Client: A tryptophan on one of the target's helices, with another two positions along, stands out at this site. The target is a Pseudomonas 3'-5' exoribonuclease, possibly just one domain of it, and the binder is a 68-residue minibinder.

Target: MPFAFLDTEFTSLTAHAKLVSLALVIPEGPEFYVELPQNWALADCTDFVVDIVLPQLEPAQYGMSVPEARDALWQFLSRFDEEIIVCCDAPLWDWEFFSQLAYRHGKWPANVRNAPRKSYDLIPDLAEAIAEEQVPHHALLDARLAAELYLAATRR

Starting binder: SLRFISELRRLWRNDNPEEFIKLILFVLSMLRDIINNKNLSEEEREFYIKEYEEMAEILRKYLERREQ

This is the structural model for those sequences.
């Protein structure tokens, strides 16, 4: 039963946020990462996003349209024959963006639980770990960090 | 992004009550809207109700701390 650690970067902490990038990392497993350069405008972005998030993007390598990203995500998820449980820390943004992308032709992926888990439930010291770490604010690197913290918390 | 959790902790620790309360009230209003208006699976509804209760508890604890 794999957990998949979801992280997104988006234009603002508001109800009108636009998805910038999305990553899904299975601990010790495969990774998914996409950037959506045509999904947002510079005017949508807070100063933090402009200064910290956008300079780390590589749209020539990872950029996709929303329909392409939906197909790529569906293909990634379809490779698993076990139920996947998505974990995130900000479901109002992370899970909502994931859900909008994961629905394809009106269908939910059969092997993905249609409810997330909070990363806090799996990584009790997450908030203190990220306060001590220099968090990159890159969806893939941040999702990898969550997956690494999960593995550390589960070791004996 | 880990930005939401980091921002909540920063506002809590720096004793910035207007911004902290404003952010949590905004989150509570969005959660209430989703719970009442979105077509959710049973598991998703239970998840969001639990999230709402936890955010409300965080606000309650913050306000209690300030009364001390």

Consultant: That tryptophan is the target's Trp93, which meets the binder's first and second helices. All structures here, and all verdicts on whether binding rises, falls or holds, are computed rather than measured. Each trial makes replacements in the parent sequence, the best binder so far.

Client: The binder's Ser1 rests against target Phe10 and hydrogen-bonds through its backbone to Thr8 and Asp94. Tell me what S1G does to predicted affinity.

Consultant: It is predicted to leave it about unchanged, so the parent stays. Gly1 keeps the Thr8 bond but loses the other two contacts. That bond needs no side chain, which may explain the tolerance.

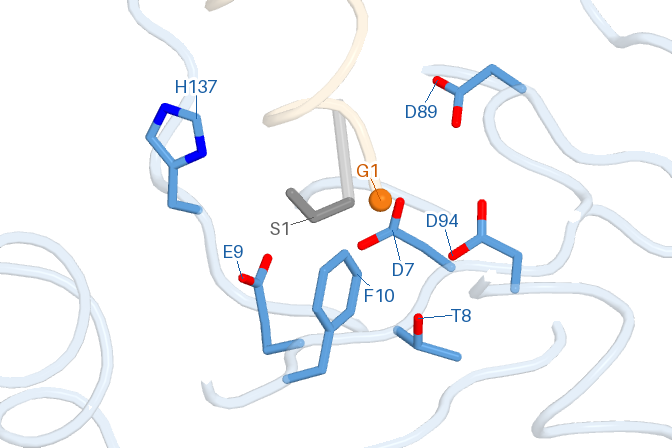
S1G near target Thr8, Phe10 and Asp94, with the old side chain gray, the new one orange and target residues blue. In every panel, a dashed line is a polar contact in that particular model; the text follows the consensus of the predictions, so the two can differ.

Client: The binder's Met30, in helix 2, lies against target Ala15 and Leu92. True or false: M30Q changes computed binding very little.

Consultant: False; predicted binding improves, and M30Q enters the parent sequence. Gln30 touches only Leu92, and the binder's Leu31 loses its contact there. A polar amide might suit a partly exposed position, but the contacts don't explain the gain.

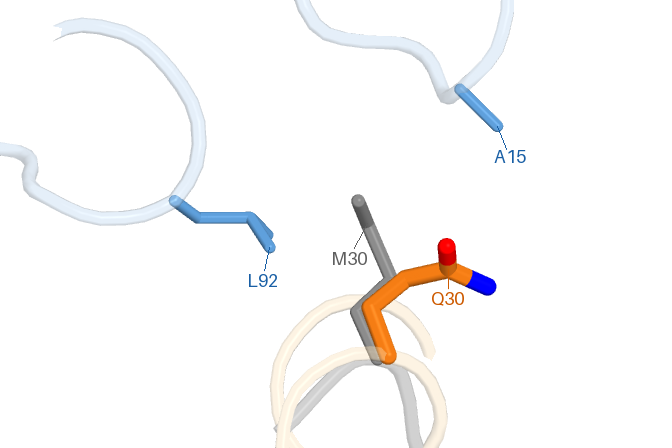
M30Q beside target Ala15 and Leu92.

Client: Is F26Y+E43K+E44W+Y48W expected to enhance or reduce affinity? On the target, Phe26 covers Thr14, Ala15 and Trp93, while Glu43 grazes Arg113 and Ala115. Glu44 hydrogen-bonds to Trp95, and Tyr48 leans on Trp95 and bonds to Glu96.

Consultant: It is expected to reduce it greatly. Tyr26 adds a bond to the target's Ala15 backbone, and the new tryptophans find packing around Trp95 and Pro91. However, both helix 3 hydrogen bonds vanish, and Lys43 puts a positive charge beside target Arg113. Those polar changes may outweigh the added packing.

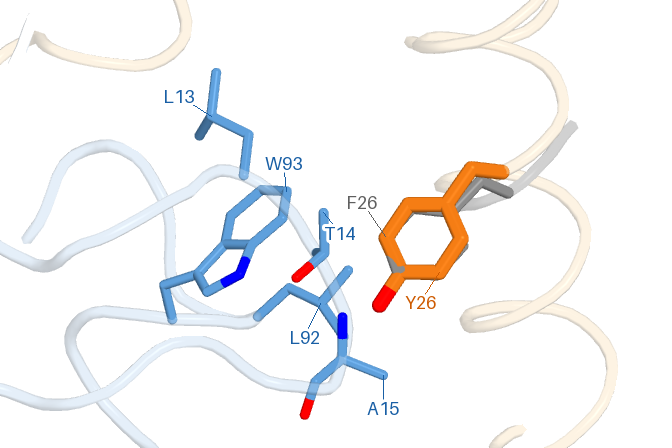
F26Y beside target Thr14, Ala15 and Trp93.

Client: Rank F26G, which removes that ring from target Thr14, Ala15 and Trp93, against the parent sequence.

Consultant: They look equivalent in the predictions, and the parent stays. Gly26 makes no lasting contact, but the binder's Gln30 now bonds to the target's Ala15 backbone, and Leu31 regains Leu92. These neighbors may compensate.

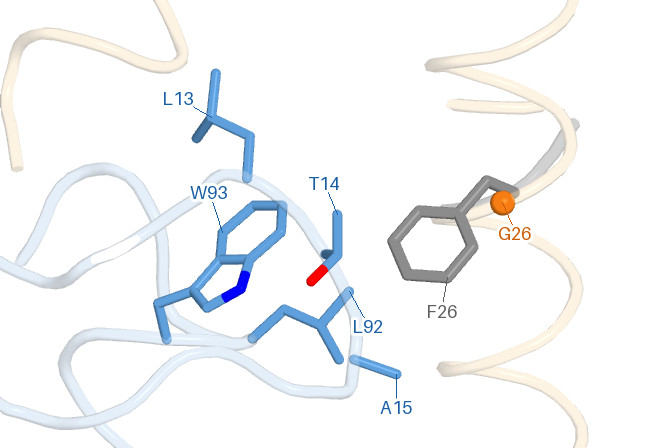
F26G near target Thr14, Ala15 and Trp93.

Client: What does L2K+I5M+V27Q+E51Q do to modelled affinity? Leu2 sits among target Asp89, Ile130, Val135 and Asp142. Ile5 touches Asp89 and Tyr120, Val27 touches Leu92, and Glu51 lies on Pro91 and forms a salt bridge with Lys118.

Consultant: It lowers predicted affinity sharply. Lys2 pairs with target Asp7 and Asp89, and Gln27 adds Trp93. But Met5 only brushes Tyr120, and neutral Gln51 gives up Lys118 and touches Ala90. Either loss could be responsible.

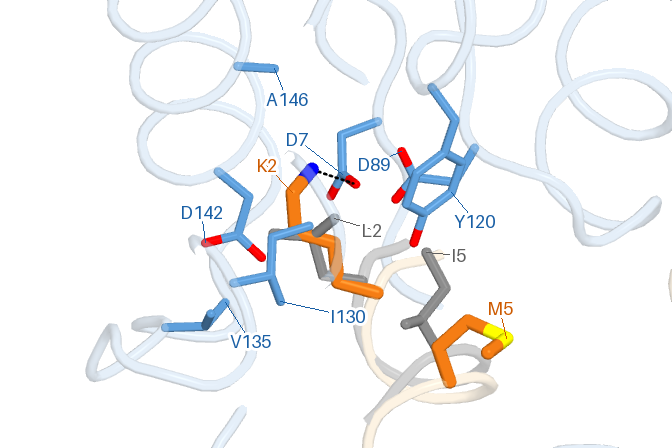
L2K and I5M among target Asp7, Asp89, Tyr120 and Ile130.

Client: True or false: I5Y+S6T+V27I+Y48F changes predicted binding very little. Ile5 meets target Asp89 and Tyr120, Ser6 skims Glu132 and His137, Val27 meets Leu92, and Tyr48 holds Trp95 and Glu96.

Consultant: False; modelled binding deteriorates. Tyr5 and Ile27 keep the same partners, and Thr6 grazes target Ile130. Phe48 lies on Pro91 and Trp95 but has no hydroxyl for Glu96. The binder's Arg3 also loses its bond to target Thr46, so lost hydrogen bonds are a plausible cause.

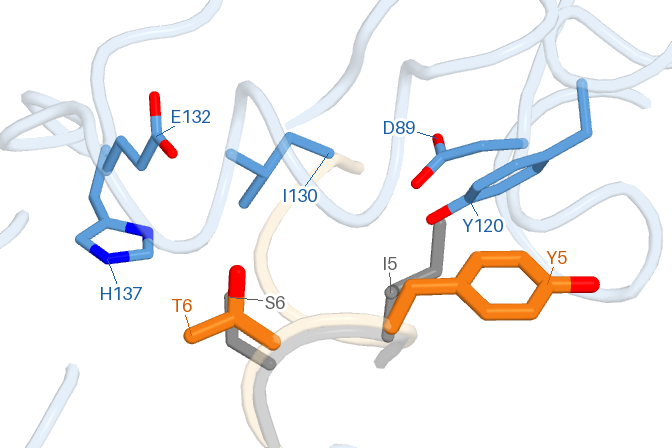
I5Y and S6T near target Asp89, Tyr120, Ile130 and His137.

Client: Would E7L+R9K+F26Y+E51L be enhancing or reducing? Glu7 rests on target Leu13 and Arg9 on Ala127. Phe26 covers the Trp93 patch, and Glu51 pairs with Lys118.

Consultant: Strongly reducing, by prediction. No reliable binding arrangement emerges, so there are no new contacts to read. Leucine cannot form a salt bridge with target Lys118, but that is only one possible cause.

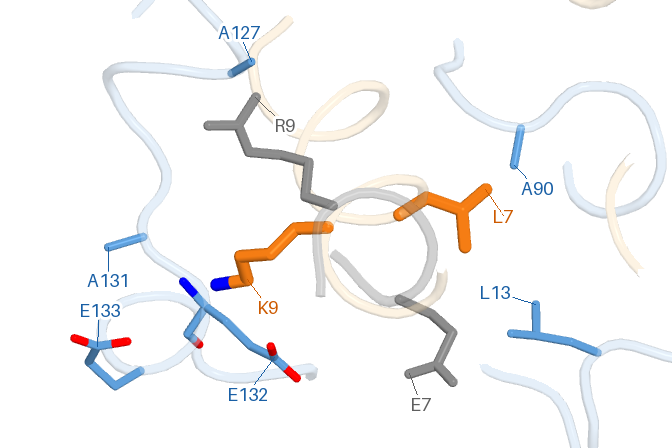
R9K and E7L near target Ala127 and Leu13, with the variant overlaid on the parent's pose.

Client: Which is predicted to bind more strongly, E7K+E43W+K50T+E51D or the parent? Glu7 touches target Leu13, Glu43 grazes Arg113 and Ala115, and Lys50 and Glu51 form salt bridges with Asp121 and Lys118, respectively.

Consultant: The parent is predicted to be stronger. Lys7 keeps target Leu13, and Trp43 lies against Arg113. The shorter Asp51 retains Lys118 but loses Pro91, while Thr50 gives up Asp121. Reach may matter here as well as charge, though no replacement is isolated.

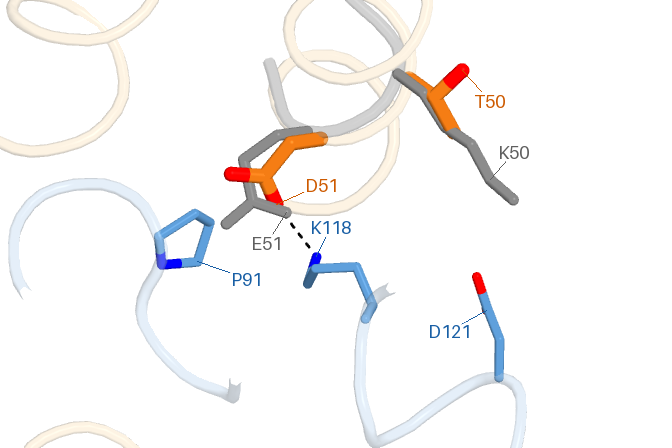
E51D and K50T near target Pro91, Lys118 and Asp121.

Client: The binder's Phe4 nestles among target Leu13, Ala90 and Trp93. Tell me what F4W does.

Consultant: It lowers predicted affinity. Trp4 keeps Ala90 and Trp93 but loses Leu13, and the binder's Leu2 no longer packs against target Asp89. The larger ring probably fits less well and nudges the start of helix 1.

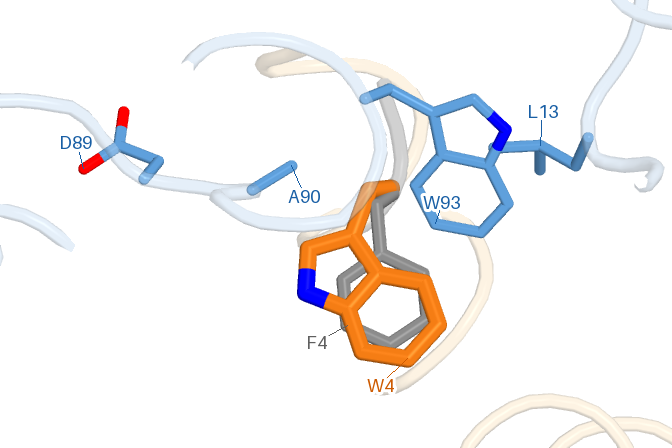
F4W among target Leu13, Ala90 and Trp93.

Client: In the parent carrying M30Q, Ser1 touches target Phe10 and bonds through its backbone to Asp7 and Asp94. True or false: S1G makes little difference here.

Consultant: True, as computed, and the parent stays. Gly1 bonds to target Thr8 and Asp94, again suggesting that the backbone does the work.

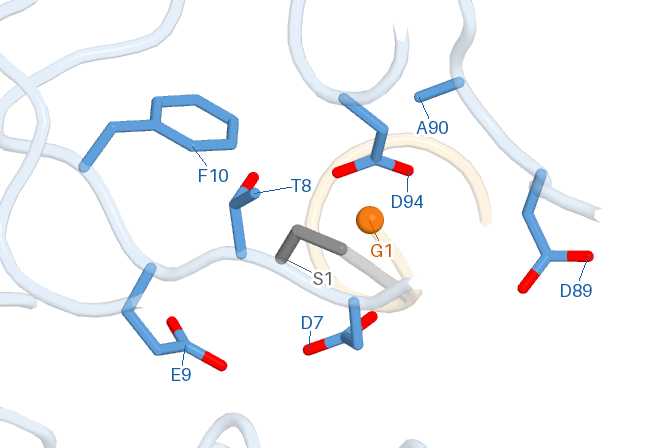
S1G near target Asp7, Thr8, Phe10 and Asp94.

Client: Is L2E expected to enhance or reduce affinity? Leu2 contacts target Ile130, Val135, Asp142 and Asp89, also bonding to Asp89 through its backbone.

Consultant: It is expected to do neither, so the parent stays. Glu2 sits near the like charges of target Asp7 and Asp89, yet still touches Ile130 and Val135. That retained packing may help, but the contacts don't show why the repulsion costs so little.

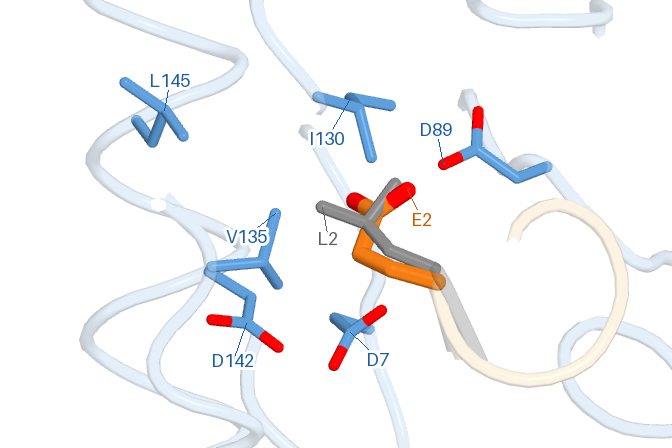
L2E among target Asp7, Asp89, Ile130 and Val135.

Client: Rank E7L+R10I+E43D+F47W against the parent. Glu7 touches target Leu13, Arg10 has no stable partner, Glu43 grazes Arg113 and Ala115, and Phe47 spans Pro91, Pro116, Arg117 and Lys118.

Consultant: The parent is far stronger in the predictions. Leu7 and Asp43 make only glancing contacts, and Ile10 has no stable one. Trp47 keeps both target prolines but trades Arg117 and Lys118 for Trp95. Its bulk may shift the binder, whose Arg3 and Ile34 lose target Thr46 and Glu96, respectively.

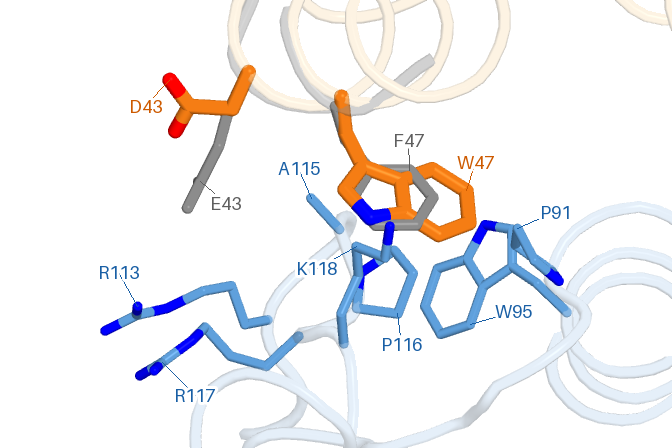
F47W and E43D near target Pro91, Trp95, Arg113, Pro116 and Lys118.

Client: What does L2P+R3H+R9H+E51R do to computed affinity? Leu2 lies by target Asp89 and Ile130, Arg3 touches Leu13 and Phe48 and bonds to Thr46, Arg9 meets Ala127, and Glu51 pairs with Lys118.

Consultant: Predicted affinity drops steeply, and the binder sits differently. On the target, Pro2 now meets Phe10, Leu13 and Trp93, His3 meets Phe48 and His137, His9 meets Tyr120, and Arg51 moves to Leu92 and Trp93. Proline lacks a backbone hydrogen to donate, and arginine would repel Lys118; either might dislodge the binder.

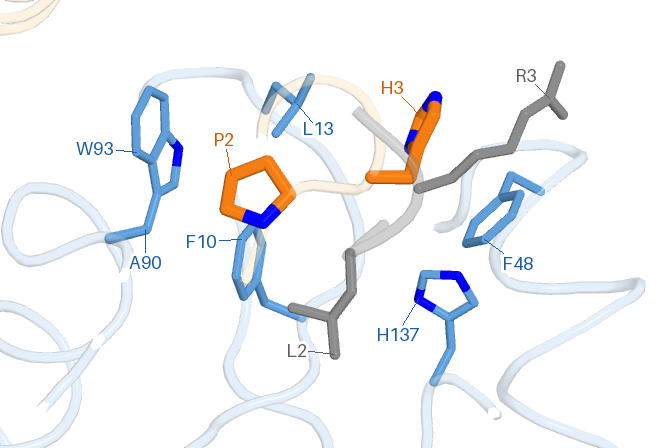
L2P and R3H near target Phe10, Leu13, Phe48 and Trp93, with the parent overlaid on the variant's pose.

Client: True or false: S1G+L2R+F26G+V27A changes modelled binding very little. Ser1 bonds to target Asp7 and Asp94, Leu2 sits between Asp89 and Ile130, Phe26 covers the Trp93 patch, and Val27 touches Leu92.

Consultant: True, according to the predictions, so the parent stays. Gly1 bonds to target Thr8. Arg2 keeps Ile130 and Val135, pairs with Asp89 and bonds to the Asp142 backbone. Gly26 and Ala27 surrender most of their packing, while the binder's Gln30 and Leu31 add contacts. Gains and losses may cancel, or all may be small.

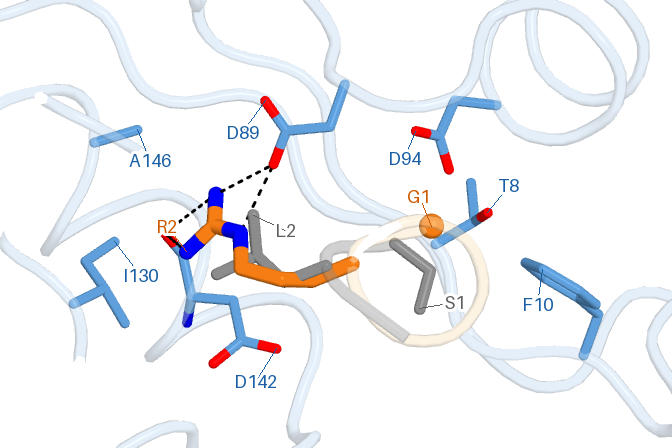
L2R and S1G near target Thr8, Asp89, Ile130 and Asp142.

Client: Is S6D+E44T+Y48G+E51R expected to enhance or reduce affinity? Ser6 skims target Glu132 and His137, Glu44 and Tyr48 hold Trp95, Tyr48 also bonds to Glu96, and Glu51 pairs with Lys118.

Consultant: It is expected to reduce it greatly, with no dependable binding arrangement to inspect. Changing three of helix 3's contact residues together probably removes too much of its grip.

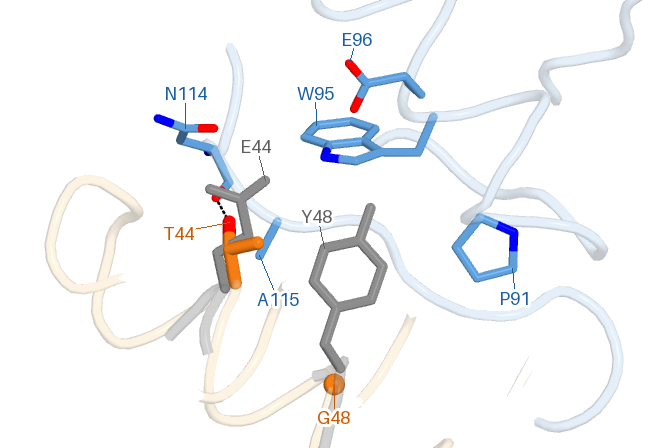
E44T and Y48G near target Pro91, Trp95 and Glu96.

Client: Rank S1G+L2R+S6V+D33K against the parent. Ser1 bonds to target Asp7 and Asp94, Leu2 contacts Asp89, Ile130, Val135 and Asp142, Ser6 skims Glu132 and His137, and Asp33 has no regular partner.

Consultant: The variant is predicted to be stronger and becomes the parent sequence. Gly1 bonds to target Thr8 and Asp94. Arg2 pairs with Asp89 and bonds to Asp7 and Asp142, while Val6 settles against Val135 and His137. The binder's Arg3 also gains His137, and Lys33 has no lasting contact. Arginine suits this acidic pocket and valine adds nonpolar packing, but neither can be credited alone.

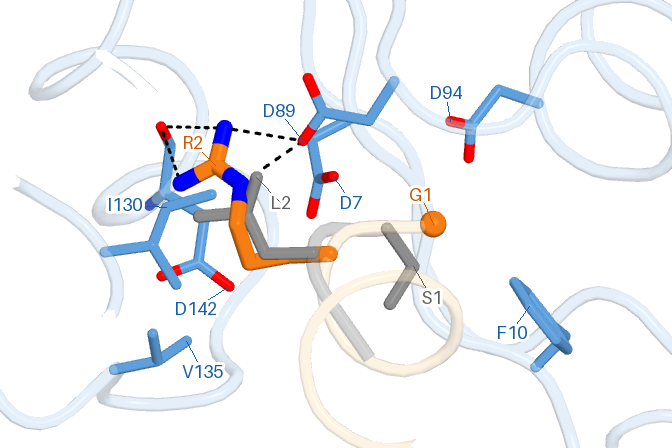
L2R and S1G among target Asp7, Asp89, Asp94, Val135 and Asp142.

Client: Which design is best overall?

Consultant: That one, carrying S1G+L2R+S6V+M30Q+D33K. It is predicted to bind far better than the start, with a confidently modelled interface.

Final binder: GRRFIVELRRLWRNDNPEEFIKLILFVLSQLRKIINNKNLSEEEREFYIKEYEEMAEILRKYLERREQ

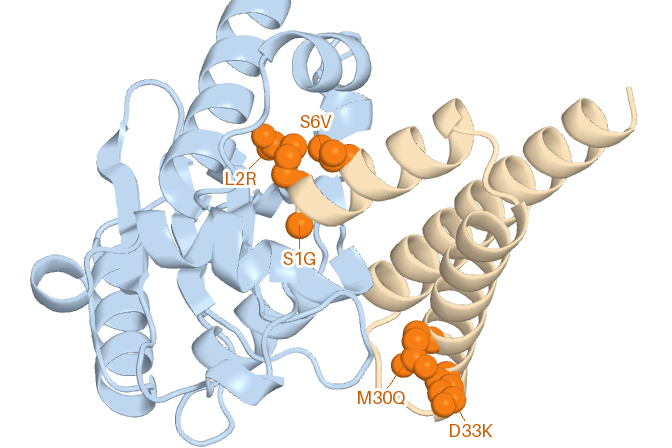
The final complex, with the target pale blue, the binder pale orange and side chains that differ from the start as orange spheres.

Client: So what does this target want from a binder?

Consultant: The predictions favor anchoring by helices 1 and 3. Binder position 1 needs little beyond its backbone. Position 2 tolerates leucine or glutamate, though the best design has arginine beside target Asp89. It also has Arg3 bonding to target Thr46, Ile5 against Tyr120 and Val6 against Val135 and His137. Position 4, by target Trp93, favors phenylalanine over tryptophan.

In helix 2, the predictions favor glutamine over methionine at position 30, and Phe26 is dispensable. In helix 3, they favor keeping Glu44 bonded to target Trp95, Phe47 across Pro91 and Pro116, Tyr48 bonded to Glu96, and Glu51 paired with Lys118. Every variant altering one of those four fared worse, though always alongside other replacements. With that same caveat, the predictions argue against proline at position 2, tryptophan in helix 3, and positive charges facing target Arg113 or Lys118.